Researcher: How can a nanobody grip a site where hydrophobic side chains from a helix and a strand lie among lysines and carboxylates, which are costly to take out of water? The target is a bacterial DUF5615 domain-containing protein.

Target sequence: MKTLRYLADLHISPLTCELLREAGYFVVRVSDVLCPAASDEEILRYARKHQMIIITQDLDFSALLAITNASQPSVITLRLAIPHPHSVAKILCQVLPGVEPDLVRGAIISVTEDKVKVRTLPVH

Starting nanobody: QVQLVESGGGLVQPGRSLRLSCAASGYTISRKYVAWYRQAPGKQRELVASIFYGGGTFYADSVKGRFTISRDNGKNTVYLQMNSLKPEDTAVYYCNVAVNKYWGQGTQVTVSS

The two are predicted to dock like this:
């Protein structure tokens, strides 16, 4: 199985990214590869070019994918009440194995404390 | 207070079937994340199968075609039908409801000749 590549936006704690790397995931932070003022459109283009899956707490990425009828990149949107870095890492480690096929195909994954929603891209 | 009661484990010969049940009380499982995990001796706990919001499912490669996860919302119960059991399926099986939130105490499945 190919190792999936994740791009964590600025709202994802550096500690979360470290914990994911320790669990064996390939994770790059947006601040490591793009200007701090990079727009959501720039982040989407970077993720698409480098075949990365975006991890975010922001609904704007999924909205942009819907408007543009895009089939990539996949986006994981976390909608957690209290996104403590250890809790976020634990939730992701539990959820990611079960959604990897969807992430490869192109999907928007919404994760709350009680639900995992999968929507295949393109949204249209 | 949320309780998950697992049942249906046991000792069976290779090639046989078991059906695991996980009855939930104090929490409605309809449209929620539900999953079965297992932990074999000396190994890390691994995801076996899950149901997402909307009814989509996931199966680990090691169980595809043999195991079926389902839920009965009327009985507030999650099931795992395990067919063509192999010694490699020997483990304690755990029901999970909500993402990493509610866990059963586990039921032992042992497959040996």

Modeller: It has to cover the nonpolar surface while leaving the charged groups either solvated or paired. All structures and binding effects discussed here are computed predictions, not measurements. Residues are numbered sequentially along each chain, not by an antibody scheme.

Researcher: In the binder's CDR1, Tyr33 forms a backbone-to-backbone hydrogen bond with target Asp114 and rests against Lys115 and Val116. What does Y33I do?

Modeller: It is predicted to be very harmful compared with the starting design, and the nanobody has no reliable placement. Isoleucine has the same backbone groups, so the ring probably supplies packing or support that a branched side chain cannot.

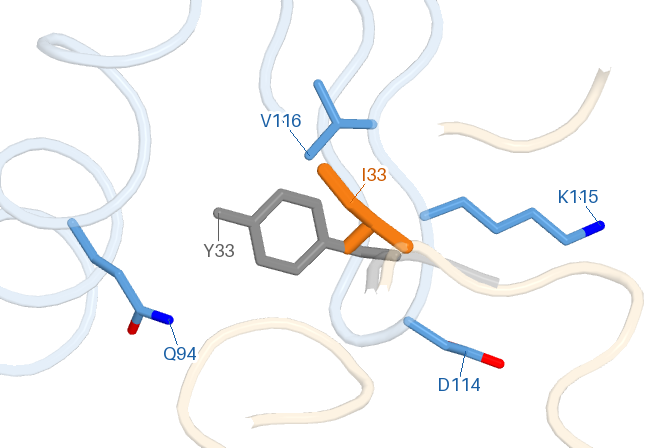
Y33I overlaid on the earlier complex, with the old side chain gray, the new one orange, and target Gln94, Asp114, Lys115 and Val116 blue. Each close-up shows one of several predicted models, with close polar atoms joined by dashes; the text goes by what most predictions agree on, which may be fewer bonds.

Researcher: Binder Tyr53, in CDR2, lies against target Lys115 and Lys117 and pairs its backbone with that of Val116. What about Y53F?

Modeller: That design ranks far lower, with no dependable bound structure. Only the hydroxyl is removed, which suggests that a polar tip matters near these lysines, though the contacts show no specific bond for it.

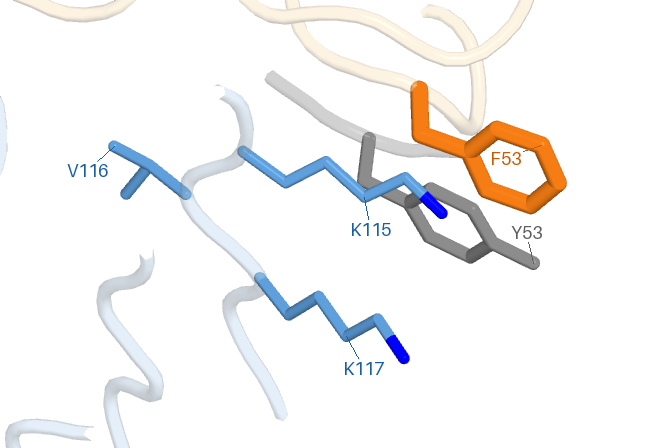
Y53F overlaid on the earlier complex, beside target Lys115, Val116 and Lys117.

Researcher: In CDR3, Asn100 touches target Lys90 and Gln94, and its backbone hydrogen-bonds to that glutamine. How does N100L fare?

Modeller: It is predicted to weaken binding greatly. No convincing complex emerges. Leucine may be too bulky or too nonpolar for this spot on the helix.

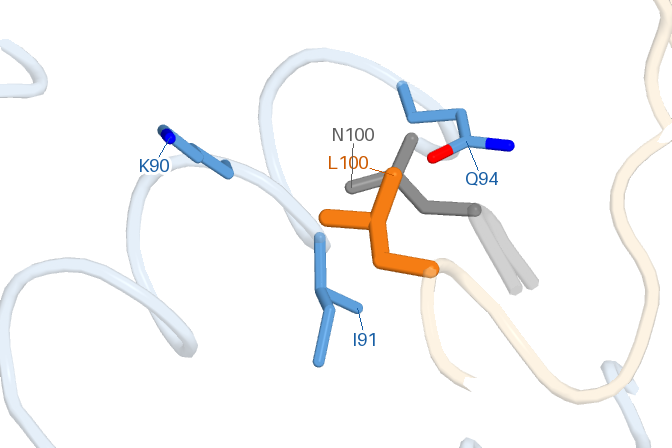
N100L with target Lys90, Ile91 and Gln94.

Researcher: Phe52 in CDR2 covers three target valines, Val99, Val116 and Val118. What happens with F52S?

Modeller: The substitution is predicted to be neutral, and the starting design stays the best so far. The nanobody sits differently, however, with Ser52 touching target Pro101 and hydrogen-bonding to Asp102. The tie therefore does not show that serine can replace the ring on the valines.

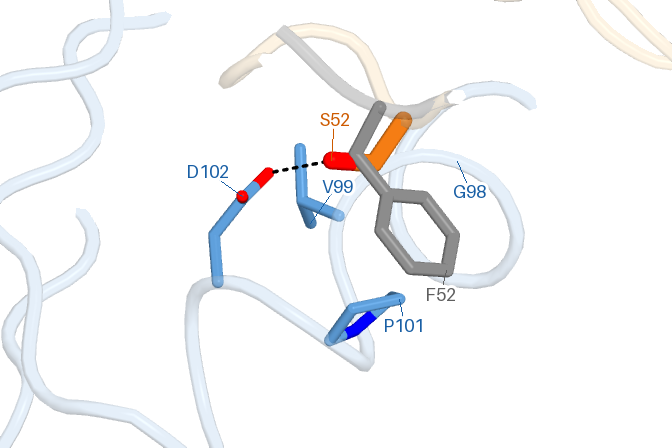
F52S with the old binder overlaid on the new arrangement, near target Gly98, Val99, Pro101 and Asp102.

Researcher: And F52L, replacing the same ring over those valines?

Modeller: It ranks far lower, and the binder's position becomes uncertain. Hydrophobicity alone seems insufficient here, perhaps because leucine cannot span the patch as a flat ring does.

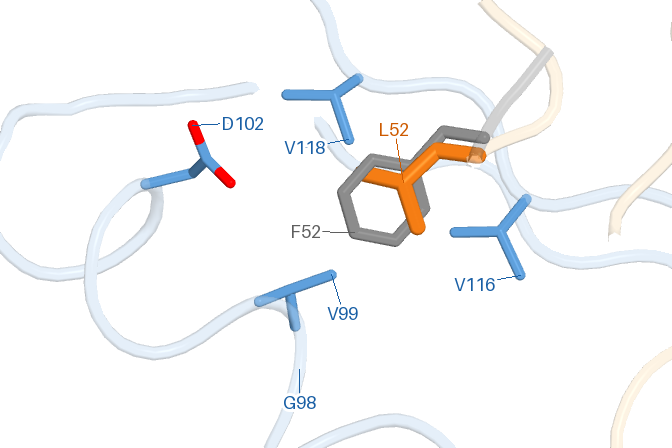
F52L overlaid on the earlier complex, near target Val99, Val116 and Val118.

Researcher: Back at binder Asn100, beside target Lys90 and Gln94, what does N100T give?

Modeller: It is predicted to be beneficial, and this becomes the best design so far. Thr100 keeps both neighbours and also reaches target Ile91, while the backbone of binder Val99 gains a hydrogen bond to target Gln94. Threonine plausibly offers the isoleucine a methyl group while staying small and partly polar, unlike leucine.

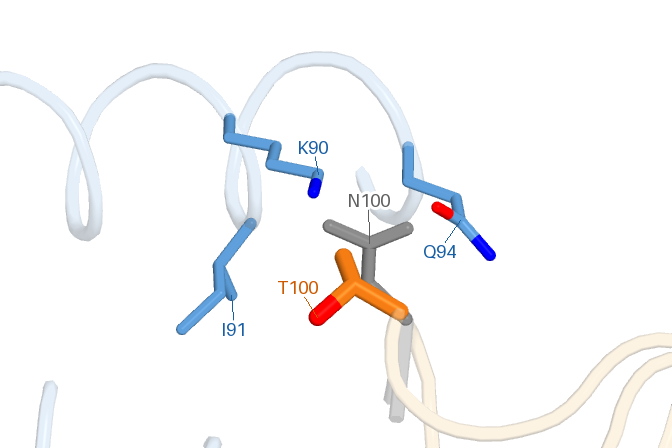
N100T with target Lys90, Ile91 and Gln94.

Researcher: With Thr100 carried forward, binder Phe52 still covers the three valines. How does F52H compare?

Modeller: It is predicted to be strongly deleterious, and no trustworthy interface forms. Histidine is aromatic, but its smaller, polar ring probably pays for burial against side chains that offer no hydrogen bonds.

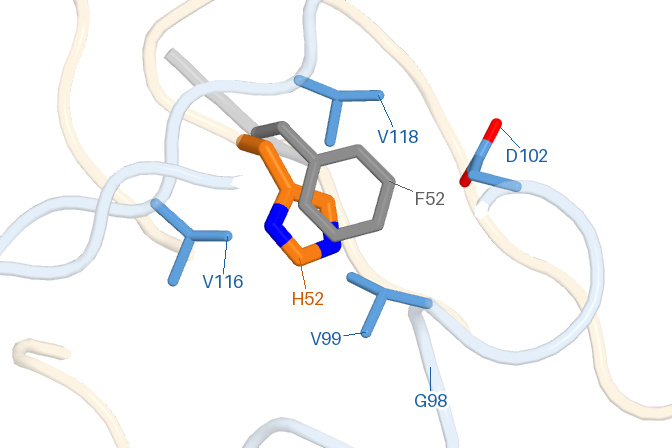
F52H overlaid on the earlier complex, near target Val99, Val116 and Val118.

Researcher: What about Y53S, at the binder tyrosine lying against target Lys115 and Lys117?

Modeller: The design ranks far lower and cannot be placed with confidence. Serine has a hydroxyl but lacks the ring and its reach. Taken with Y53F, this suggests that the position needs both parts of tyrosine.

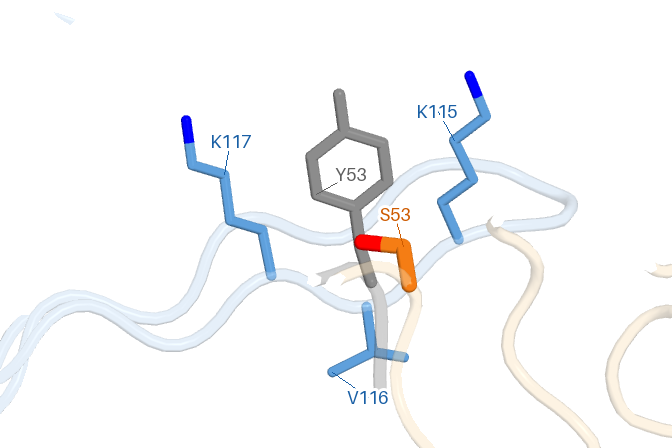
Y53S overlaid on the earlier complex, beside target Lys115, Val116 and Lys117.

Researcher: Ala98 in CDR3 sits against target Asp114. What follows from A98G?

Modeller: It is predicted to strengthen binding and joins N100T in the best design so far. Gly98 only grazes target Glu113 and Asp114, but binder Lys101 gains a salt bridge to that aspartate. Removing the methyl may give the loop the room or backbone freedom to bring these charges together.

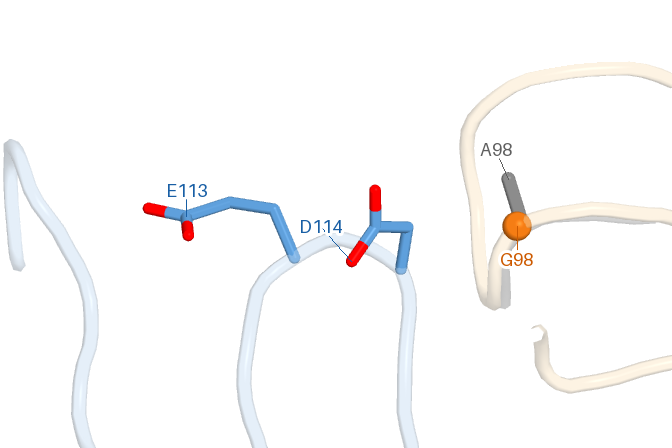
A98G with target Glu113 and Asp114.

Researcher: On that design, what does F52Y do to the phenylalanine's hold on the target valines?

Modeller: It is predicted to be very harmful. Tyr52 still covers all three and hydrogen-bonds to the backbone of target Gly98, while binder Tyr37 gains a bond to the backbone of target Gln94. These contacts do not explain the drop. One possibility is that taking the hydroxyl out of water costs more than its bond repays.

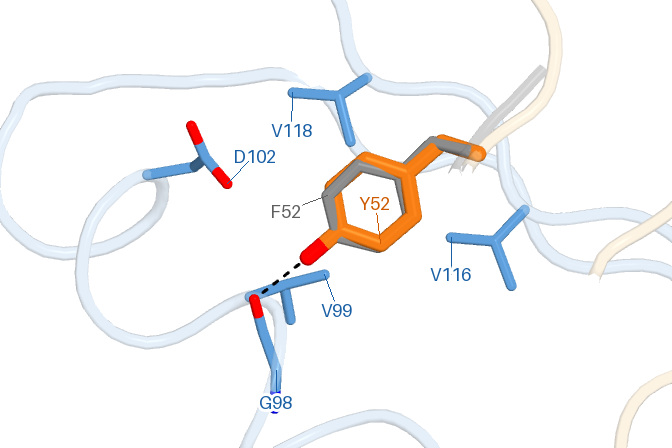
F52Y with target Gly98, Val99, Val116 and Val118.

Researcher: Arg31 in CDR1 makes only glancing contact with target Lys115. How does R31D fare?

Modeller: It ranks higher, so the best design so far now carries Asp31, Gly98 and Thr100. Asp31 forms a salt bridge with target Lys115, and binder Tyr33 regains contact with that lysine. The likely benefit is that attraction replaces repulsion between two positive charges.

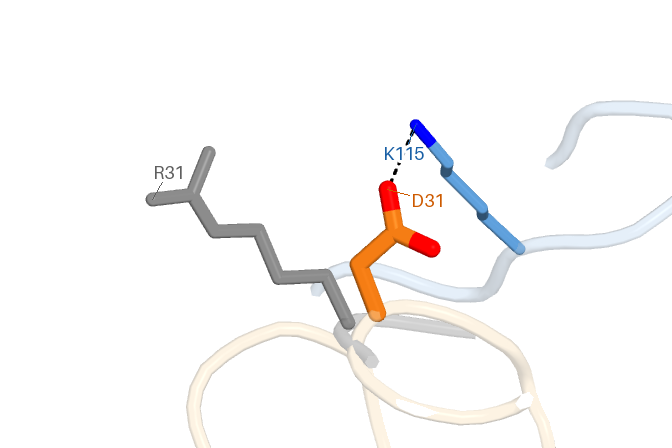
R31D with target Lys115.

Researcher: Binder Gly98 just brushes target Glu113 and Asp114. What about G98P?

Modeller: Binding is predicted to weaken sharply, with no credible placement for the nanobody. Proline adds bulk and restricts the backbone, which fits the idea that this loop needs space or flexibility.

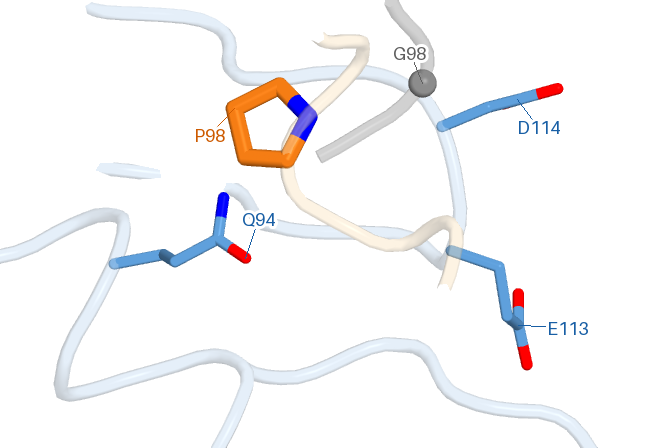
G98P overlaid on the earlier complex, near target Gln94, Glu113 and Asp114.

Researcher: With Asp31 in the binder and Phe52 still on the valines, how does F52Y compare now?

Modeller: Again it ranks far lower. Tyr52 keeps the valine contacts and bonds to the backbone of target Gly98, but binder Tyr33 and Tyr53 both lose touch with target Lys115. The hydroxyl may nudge the binder out of position, although the earlier drop comes without those losses.

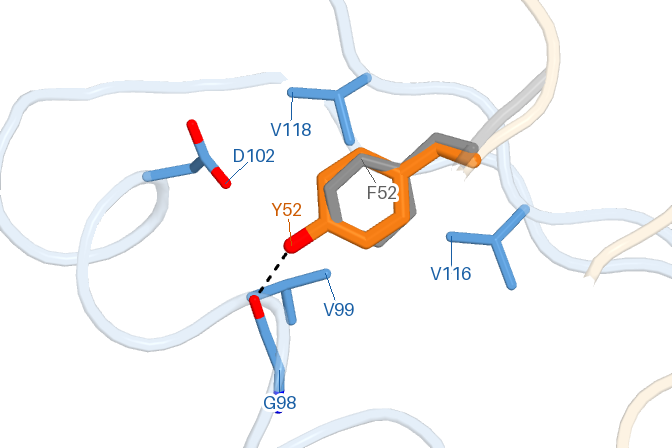
F52Y in the Asp31 design, with target Gly98, Val99, Val116 and Val118.

Researcher: Binder Asp31 pairs its charge with target Lys115. What does D31L do?

Modeller: It is predicted to be deleterious. Leu31 scarcely reaches the lysine, and a new hydrogen bond from binder Tyr37 to the backbone of target Gln94 does not compensate. This suggests that aspartate contributes through its own charge, beyond simply removing arginine.

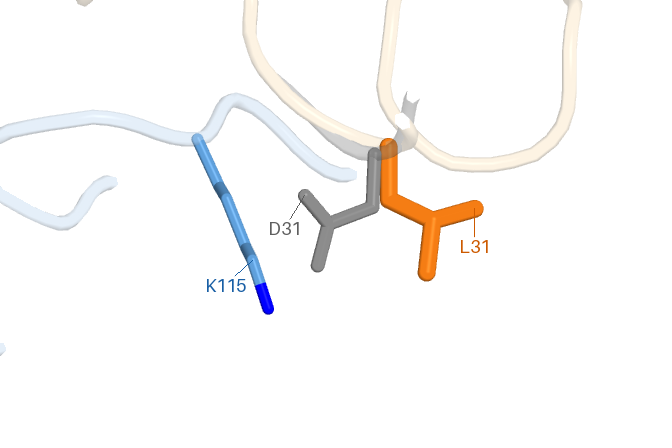
D31L with target Lys115.

Researcher: Phe58 in CDR2 rests on target Gly98 and Pro101. What happens with F58Y?

Modeller: It is predicted to be harmless but brings no gain, so Phe58 stays. Tyr58 touches the same residues, and its hydroxyl presumably finds room. Binder Tyr33 loses contact with target Lys115 here too, so that contact alone seems not to be decisive.

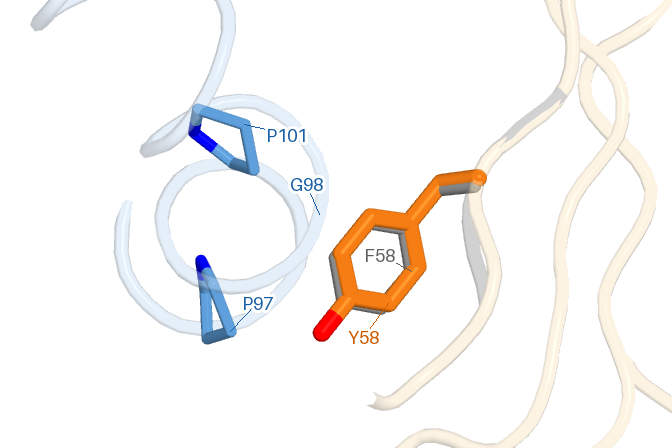
F58Y with target Pro97, Gly98 and Pro101.

Researcher: In the best design so far, Phe52 spans target Val99, Val116 and Val118. How does F52L fare in this setting?

Modeller: It ranks lower, by a smaller margin than on the starting design. Leu52 reaches only Val116 of the three. Binder Tyr33 also loses target Lys115, while binder Tyr37 gains a bond to the backbone of target Gln94. Incomplete coverage of the valines is the likely cost.

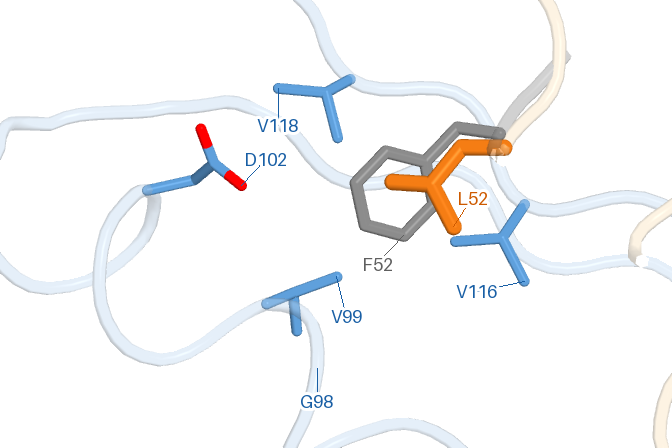
F52L in the Asp31 design, with target Val99, Val116 and Val118.

Researcher: Asn96 in CDR3 hydrogen-bonds to target Gln94 in the starting design, but by now hardly meets it. What about N96D?

Modeller: It is predicted to be very harmful, leaving the bound arrangement unresolved. So faint a contact does not account for that. The new charge might be poorly solvated, or might disturb the base of the loop.

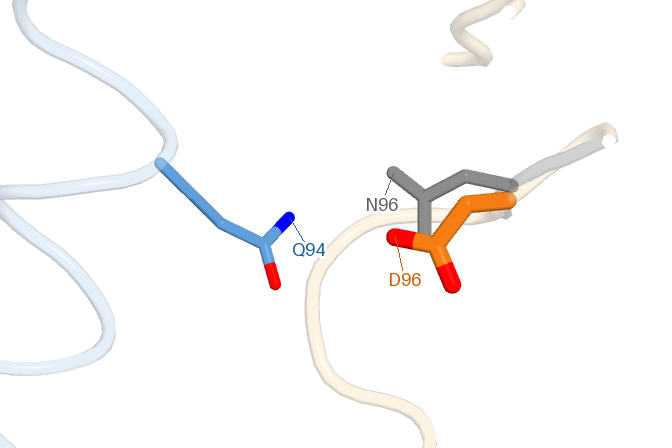
N96D overlaid on the earlier complex, near target Gln94.

Researcher: Which design is best overall?

Modeller: The one combining N100T, A98G and R31D. It ranks far higher than the start, and its interface is predicted with confidence.

Final sequence: QVQLVESGGGLVQPGRSLRLSCAASGYTISDKYVAWYRQAPGKQRELVASIFYGGGTFYADSVKGRFTISRDNGKNTVYLQMNSLKPEDTAVYYCNVGVTKYWGQGTQVTVSS

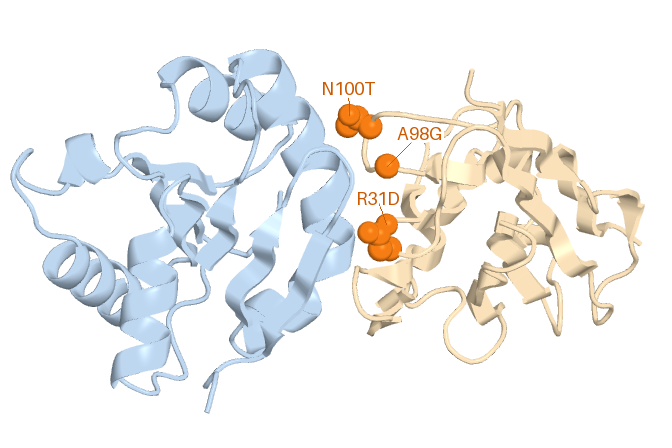
The whole final complex, with the target pale blue, the binder pale orange, and side chains that differ from the start as orange spheres.

Researcher: What does this target want from a binder?

Modeller: The predictions favor an aromatic core with matched charges around it. In this binding arrangement, phenylalanine at binder position 52 best covers target Val99, Val116 and Val118. Binder Tyr33 and Tyr53 pair their backbones with target Asp114 and Val116 and lay their side chains along that stretch. Position 58 accepts phenylalanine or tyrosine against the helix.

Around this core, they favor binder Asp31 facing target Lys115, and glycine at binder position 98, which appears to let Lys101 pair with target Asp114. Small, partly polar Thr100 joins binder Val99 against target Ile91. Binder Tyr27 also hydrogen-bonds to target Asp114, and binder Trp103 rests on target Gln94, though no substitution tests either.

On the binder, the predictions argue against leucine or a polar ring at 52, replacing the tyrosines at 33 and 53, losing the negative charge at 31, proline at 98, leucine at 100 and aspartate at 96. They favor close fit and complementary charge over simply adding hydrogen bonds.